Researcher: The surface our minibinder covers is a largely helical face of a Fusarium BTB domain-containing protein, with hydrophobic patches among polar and acidic residues.

The target is: MSNTRVAIDPDGDTLVILATKQDPPSSKEPTEPAGTESPTFIEKHFLCSQKHLTLSSRRASKLFSSAFKEALKQDDGLYYWNFGDVFDIQAFEMVLKVIHGKTRGVPQNAEPDLLSKIASIVDDLECYDALSFCAERWLLLYDGYSYLLLERMDKTLA

The starting binder is: MKKDYSFREVMELAEQTEDYKKNKDFYEPIVLDLIADIFQGRDGEELSKRFNKLADHFIEKKFNN

Computed backbone of the complex, before any changes:
Amino acid sequence: MSNTRVAIDPDGDTLVILATKQDPPSSKEPTEPAGTESPTFIEKHFLCSQKHLTLSSRRASKLFSSAFKEALKQDDGLYYWNFGDVFDIQAFEMVLKVIHGKTRGVPQNAEPDLLSKIASIVDDLECYDALSFCAERWLLLYDGYSYLLLERMDKTLA
Amino acid sequence: MKKDYSFREVMELAEQTEDYKKNKDFYEPIVLDLIADIFQGRDGEELSKRFNKLADHFIEKKFNN
């Protein structure tokens, strides 16, 4: 399976690996055996700095100071951290860029669906301090909305 | 409640629920307020209670259909 590597830090020591399901009905003649319908995954490899990851993410700090496999440098000189397919790759790349101080490519506005995906990652990594400045900017569009609607939800769910 | 839900798991439940998909305008401000709490670094029991309450809501919606 082909993968692509994006250098968040060209001098990085850690590969952060994500996957997503590929739906390639494309323009190809399928040679599918019956009963073989497993999805194909595309992997994306982000070359990162472990130092930046552990500085910003409490989860990273605990992981890389642990006895787990991810804290062991592999024969190629890199650490490997695999997240599987649970997170949106675009959102994850944005979080990694902010963690590494690479903010030029981070959009100034984010739609609620994207914000939700970013928040899922930030909650998991426990890296809210690193994202706080971007998040304040993103949420300005929705400021003033939440008090009334939060109160309505509490009444509805009670 | 059987487990504590993460925000990611809450949103997975939501996306599997027809009520959420049909009523995103109703849920969007509620979700945005949770997002703001996450980014502010509010921690511990209050966030967990909010995640679990919303997860329970979506689980109930799935079973009542």

What holds them together?

Modeller: The binder's F7, I35 and F39 cover the target's helical surface from L115 to A135, while its R8 reaches the target's loop residues V86 and F87. These structures and all the outcomes are computed, with no experiment behind them.

Researcher: I'll name binder residues first and their target partners second, comparing each trial with the incumbent, the best design so far. Take D25E+D33Q+G44D+H57I. Only D33, in helix 3, reaches the target, grazing S146 and L150. Does this favour binding or disfavour it?

Modeller: Favours it, by prediction, so this becomes the incumbent. Q33 settles against L150, I57 meets L157, and the unchanged R50 gains a salt bridge to D154. Neutral side chains may suit those leucines better, though no replacement can be credited alone.

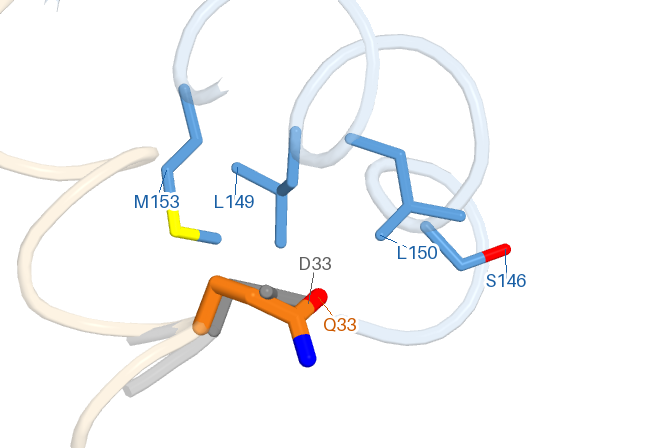
D33Q near target S146, L149, L150 and M153, with the old side chain gray, the new one orange and target residues blue. Throughout, dashed lines are the polar contacts of just the one model drawn; the text goes by what most predictions agree on, which may be fewer bonds.

Researcher: In E28L+Q33G+I35A+I57H, E28 touches P112, Q33 touches L150, I35 covers L115, S116 and A119, and I57 meets L157. Tell me whether the variant gains or loses affinity.

Modeller: It loses a great deal of predicted affinity, and no reliable arrangement emerges. Glycine and alanine probably leave gaps where larger side chains covered hydrophobic surface.

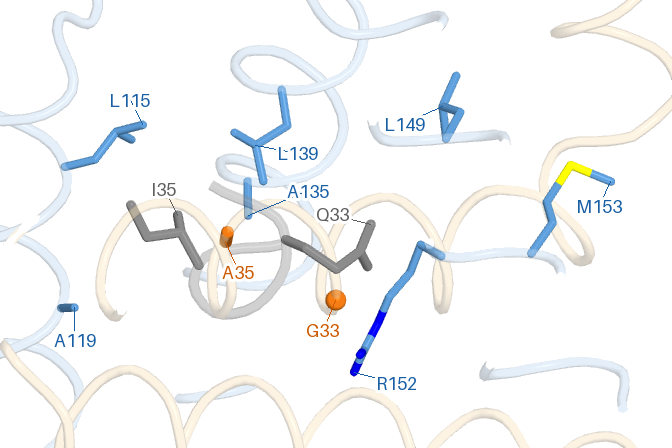
I35A and Q33G with target L115, A119, L149 and M153.

Researcher: Estimate whether E25L+I35L+K53Y+L54I improves, impairs or maintains binding. E25 has no lasting partner, I35 lies over L115, S116 and A119, and K53 and L54, in helix 4, touch L157.

Modeller: Likely impairs it severely; the binder cannot be placed with confidence. Leucine matches isoleucine in size, so shape may matter at 35, but the other replacements could be responsible.

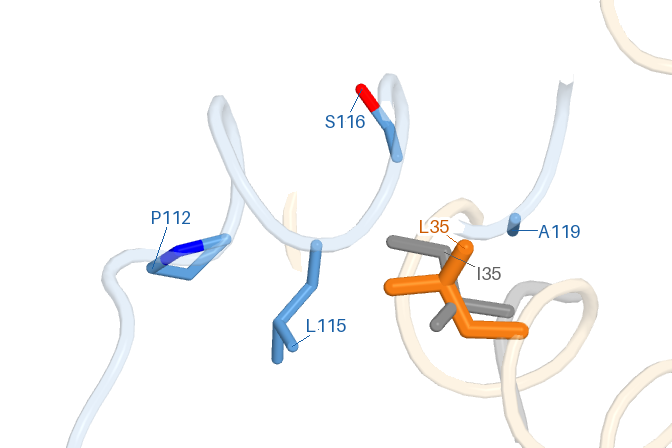
I35L with target P112, L115, S116 and A119.

Researcher: F7, in helix 1, covers S116, A119 and S120. K24 pairs with D113, I38 touches A119 and D123, and R50 touches M153 and pairs with D154. Which way does F7Q+K24P+I38V+R50Y push binding?

Modeller: Strongly against, in the prediction, leaving no dependable complex. It removes an aromatic ring and the charges behind salt bridges, while proline may disturb helix 3.

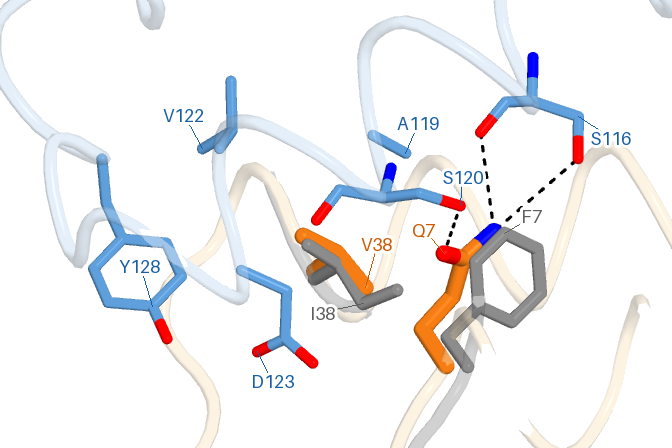
F7Q and I38V with target S116, A119, S120 and D123.

Researcher: Does F26W+I30N+L32F+K53L gain or lose affinity? F26 touches T156, I30 touches M153, L32 lies against P112, Y142 and Y145, and K53 meets L157.

Modeller: Predicted affinity falls sharply. The binder shifts, with F32 against L139, Y142 and S146, and W26 just reaching M153. N30 and L53 lack steady partners, and the E28 contact with P112 and R50 bridge to D154 disappear. The larger rings may displace the helix.

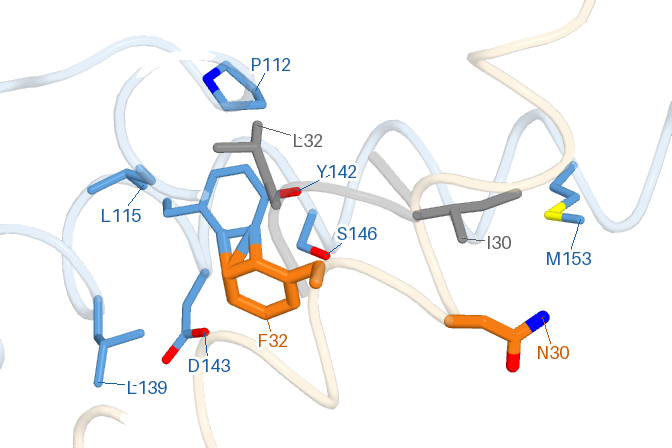
L32F and I30N with target P112, L139, Y142, S146 and M153.

Researcher: What is your estimate for R8K+F26H+K53Q+I57V? R8 touches V86, F87 and S120, F26 touches T156, and K53 and I57 share L157.

Modeller: Likely impairs binding. Each new residue keeps its predecessor's partners, and Y27 also reaches T156, but R50 loses its bridge to D154. Smaller side chains may cover less surface, though the contacts give no firm explanation.

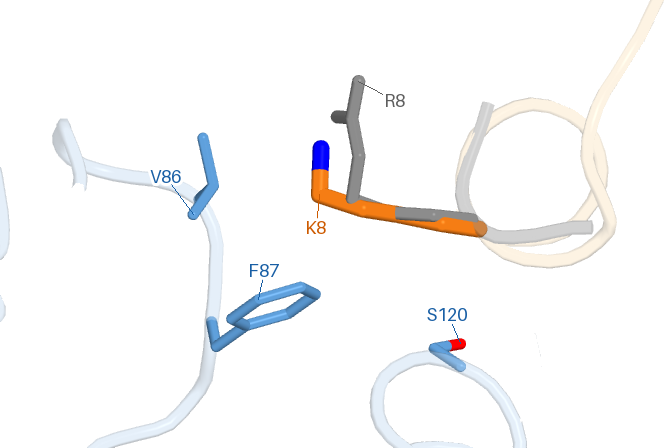
R8K with target V86, F87 and S120.

Researcher: Does K24Q+F26L+L32F+I38Q favour binding or disfavour it? K24 pairs with D113, F26 touches T156, L32 meets P112, Y142 and Y145, and I38 meets A119 and D123.

Modeller: It is predicted to disfavour it heavily, with no trustworthy placement. Plausible costs are the lost charge at 24, extra bulk at 32 and a polar amide beside the target's A119.

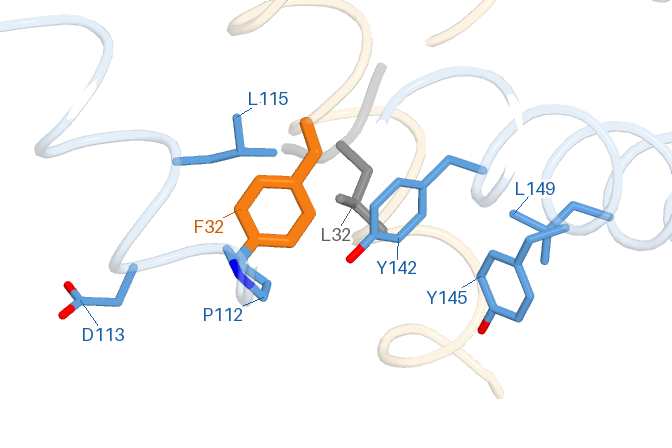
L32F with target P112, Y142 and Y145.

Researcher: M11 brushes S116, E25 has no regular partner, P29 touches L149, and L32 rests against P112, Y142 and Y145. Tell me how affinity moves with M11T+E25I+P29Q+L32Y.

Modeller: It drops steeply in the model. Q29 keeps L149 and adds a backbone hydrogen bond with Y142, while Y32 meets L115 and Y142. E28 loses P112, as it did alongside F32, so a ring at 32 may disturb that edge.

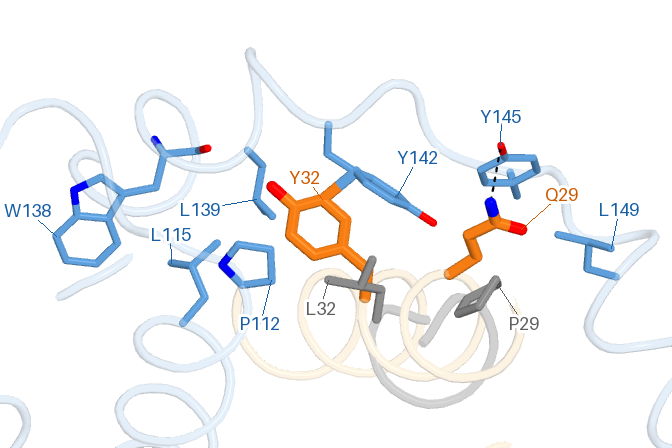
L32Y and P29Q with target P112, L115, Y142 and L149.

Researcher: Estimate the effect of Q33L+G41W+R50Y+K53V. Q33 touches L150, G41 in a loop grazes Y128, R50 meets M153 and D154, and K53 touches L157.

Modeller: Likely impairs binding badly. L33 covers L149 and L150, W41 reaches E136 and L139, and Y50 touches M153 and L157 while hydrogen bonding to D154. Yet the binder moves, perhaps to accommodate tryptophan. Added contacts need not mean a better fit.

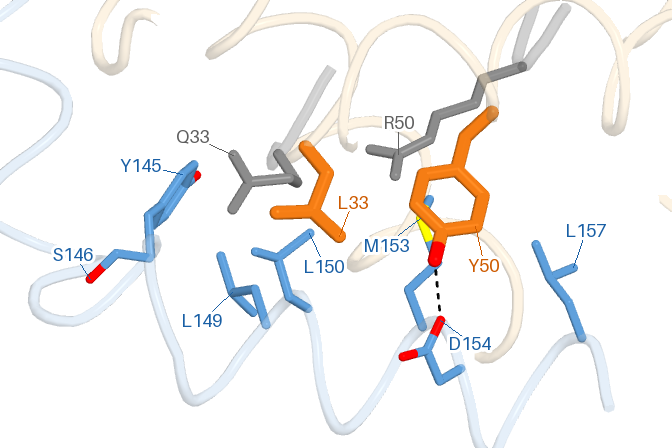
R50Y and Q33L with target L149, L150, M153, D154 and L157.

Researcher: Is binding favoured or disfavoured by R8Y+Q33Y+G41M+R50F? R8 lies against V86, F87 and S120, Q33 against L150, G41 lightly against Y128, and R50 against M153 and D154.

Modeller: Strongly disfavoured, by computation, and the arrangement is uncertain. Rigid rings may fit poorly where flexible polar side chains sat, and the loop may need glycine's freedom at 41.

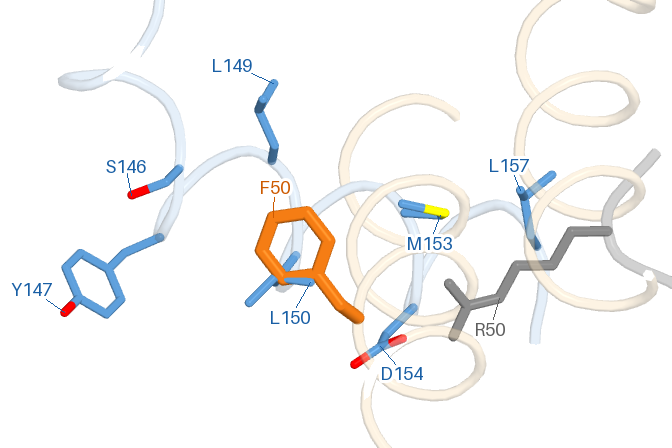
R50F overlaid on the incumbent's pose, with target L150, M153, D154 and L157.

Researcher: Does F39H+R50K+E60D+K62V gain or lose affinity? F39, in helix 3, contacts I118, A119, V122, L131 and A135. R50 touches M153 and pairs with D154, while E60 and K62 have no lasting partners.

Modeller: It gains predicted affinity and becomes the incumbent. H39 keeps only V122 and A135, K50 lets go of the target, and R8 leaves V86, F87 and S120. As the binder shifts, R42 forms a salt bridge with D123, and F7 adds contact and a backbone hydrogen bond there. That anchoring may outweigh the losses, though its cause isn't isolated.

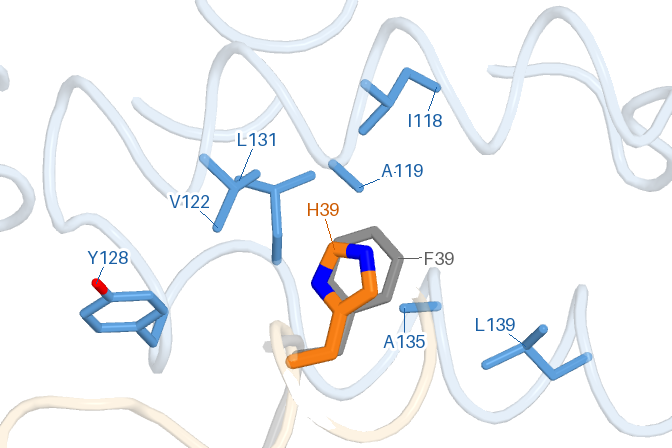
F39H with target I118, A119, V122, L131 and A135.

Researcher: Estimate how E28M+P29A+K50E+L54M affects binding. E28 touches P112, P29 skims S146 and L149, K50 has no steady partner, and L54 now rests on L150.

Modeller: Likely impairs it greatly, with no convincing complex. Glutamate at 50 might repel the target's D154, and losing proline may change helix 3's shape.

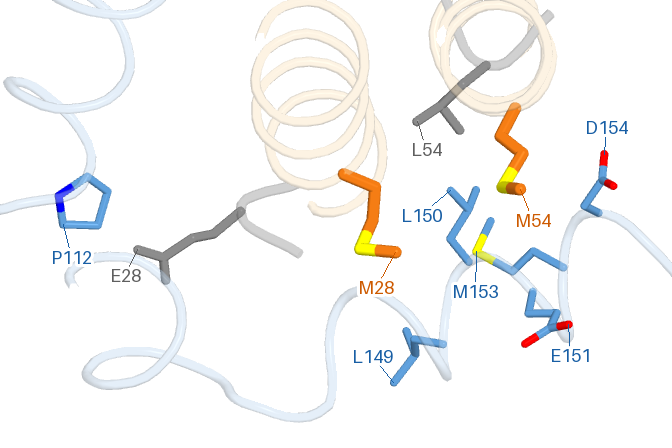
E28M and L54M overlaid on the incumbent's pose, with target P112, L150 and M153.

Researcher: F7 spans S116, A119, S120 and D123, and L32 brushes P112, L115 and L139. I35 covers L115, S116 and A119, and H39 meets V122 and A135. Does F7Y+L32F+I35K+H39Y favour binding or disfavour it?

Modeller: Disfavours it markedly in the prediction, which finds no reliable placement. Lysine would bring a charge onto a largely hydrophobic patch, and the larger rings may add crowding.

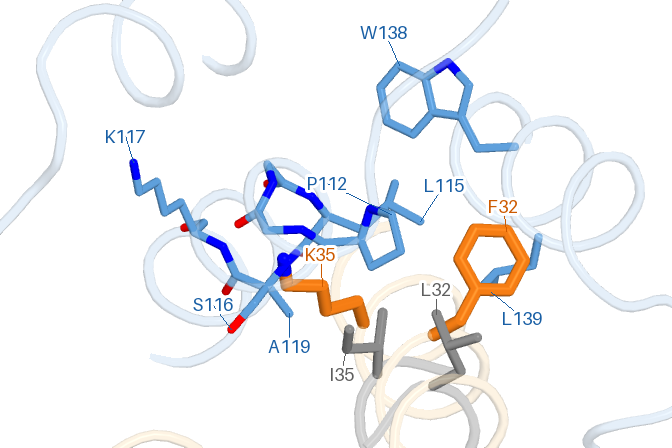
L32F and I35K overlaid on the incumbent's pose, with target P112, L115, S116 and A119.

Researcher: Tell me whether S6H+L32I+D37A+K50L gains or loses affinity. S6 grazes D123, L32 lightly meets P112, L115 and L139, and neither D37 nor K50 holds a contact.

Modeller: It loses predicted affinity. In a shifted arrangement, I32 meets Y142 and Y145, L50 covers L150 and M153, and R8 regains F87 and S120. But I38 leaves A119, and R42 loses both D123 and Y128, which probably costs more than the new packing repays.

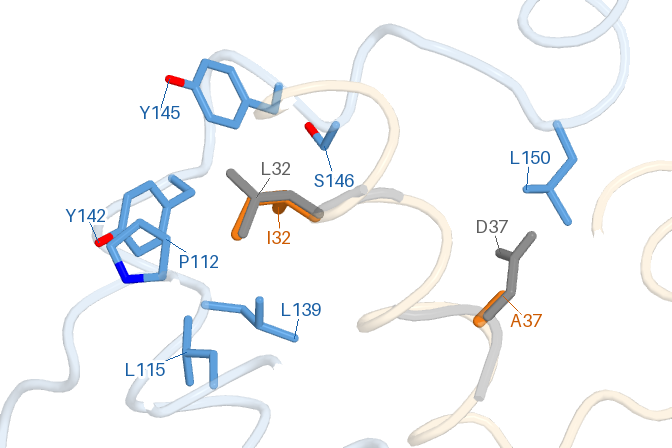
L32I and D37A with target P112, Y142, Y145 and L150.

Researcher: Would I30V+Q33R+K50W+K61M improve, impair or maintain binding? I30 and K50 lack steady partners, Q33 now lies against Y147, and K61 just reaches M153.

Modeller: Likely impairs it drastically, leaving the binder's position unresolved. Arginine and tryptophan may be too bulky here, but there are no dependable contacts to confirm that.

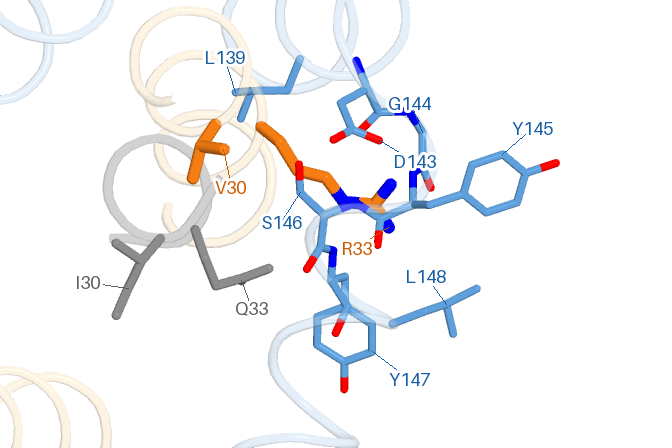
Q33R and I30V overlaid on the incumbent's pose, with target Y145, S146 and Y147.

Researcher: Does S6P+Q33G+I35M+H39F favour binding or disfavour it? S6 skims D123, Q33 touches Y147, I35 covers L115, S116 and A119, and H39 meets V122 and A135.

Modeller: Disfavours it, as modelled. M35 keeps the same partners, F39 recovers I118 and A119, and R8 returns to V86, F87 and S120 as the binder shifts. However, G33 only brushes L149, and R42 loses Y128. Phenylalanine may encourage the earlier arrangement, though it doesn't change alone.

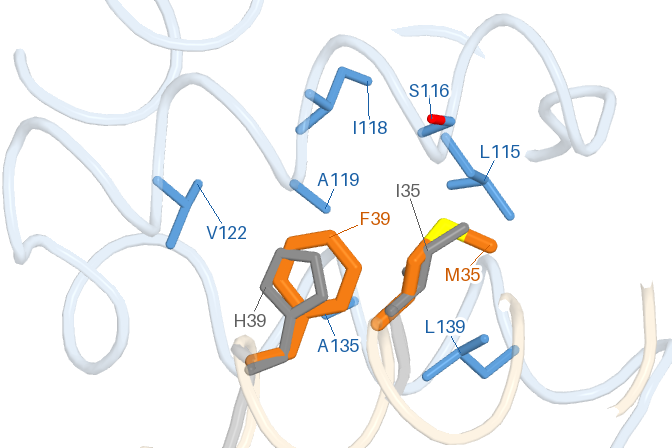
H39F and I35M with target L115, I118, A119, V122 and A135.

Researcher: Is affinity gained or lost with M11I+Q33S+R42Q+I57T? M11 grazes S116, Q33 touches Y147, R42 pairs with D123 and rests on Y128, and I57 now has no regular partner.

Modeller: Much predicted affinity is lost, and no credible complex appears. Glutamine cannot form the salt bridge with the target's D123, and serine may be too short to cover its Y147.

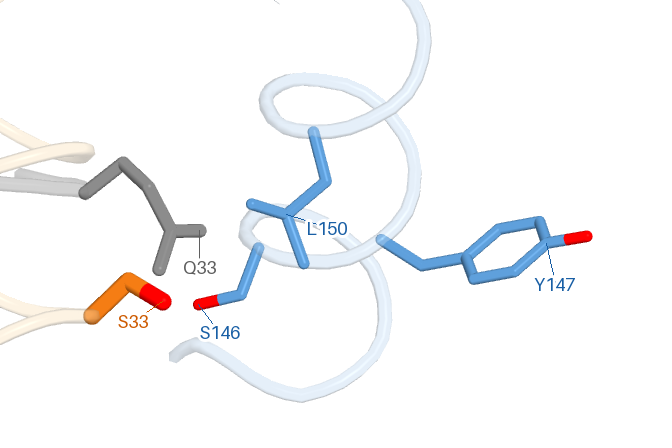
Q33S with target S146, Y147 and L150.

Researcher: Estimate the effect of S6H+H39Y+R42W+I57G. S6 brushes D123, H39 touches V122 and A135, R42 engages D123 and Y128, and I57 makes no lasting contact.

Modeller: Likely impairs binding severely, without a dependable arrangement. Tryptophan also lacks arginine's charge, tyrosine may overfill the space at 39, and glycine tends to weaken helices.

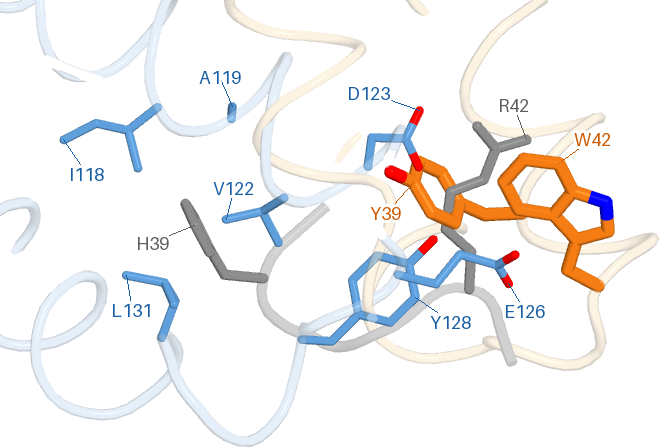
H39Y and R42W overlaid on the incumbent's pose, with target V122, D123 and Y128.

Researcher: Which design is best overall?

Modeller: The incumbent carrying D25E+D33Q+F39H+G44D+R50K+H57I+E60D+K62V. It is predicted to bind better than the starting design, with a confidently modelled interface.

Its sequence is: MKKDYSFREVMELAEQTEDYKKNKEFYEPIVLQLIADIHQGRDDEELSKKFNKLADIFIDKVFNN

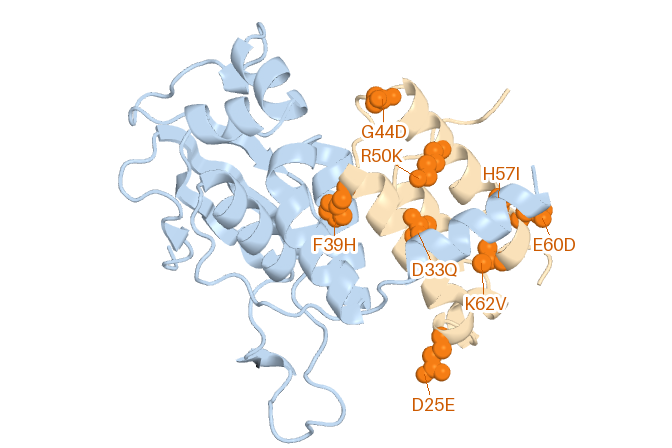
The final complex, with the target pale blue, the binder pale orange and side chains differing from the start as orange spheres.

Researcher: So what does this target want from a binder?

Modeller: The predictions favour hydrophobic cover over the target's L115 to V122 stretch, from phenylalanine at binder position 7 and isoleucines at 35 and 38. They favour a compact ring, histidine, at 39 against V122 and A135, and arginine at 42 to pair with D123 and rest on Y128. Around the edges, the binder's E28 meets P112, Q33 meets Y147, and L54 meets L150.

They argue against aromatic residues at 32 or 50, enlarging G41, replacing I35, or removing the charge at 42. Since replacements always come in groups, these are tendencies. Extra hydrophobic contact appears to help little when it moves the binder off its anchor at the target's D123.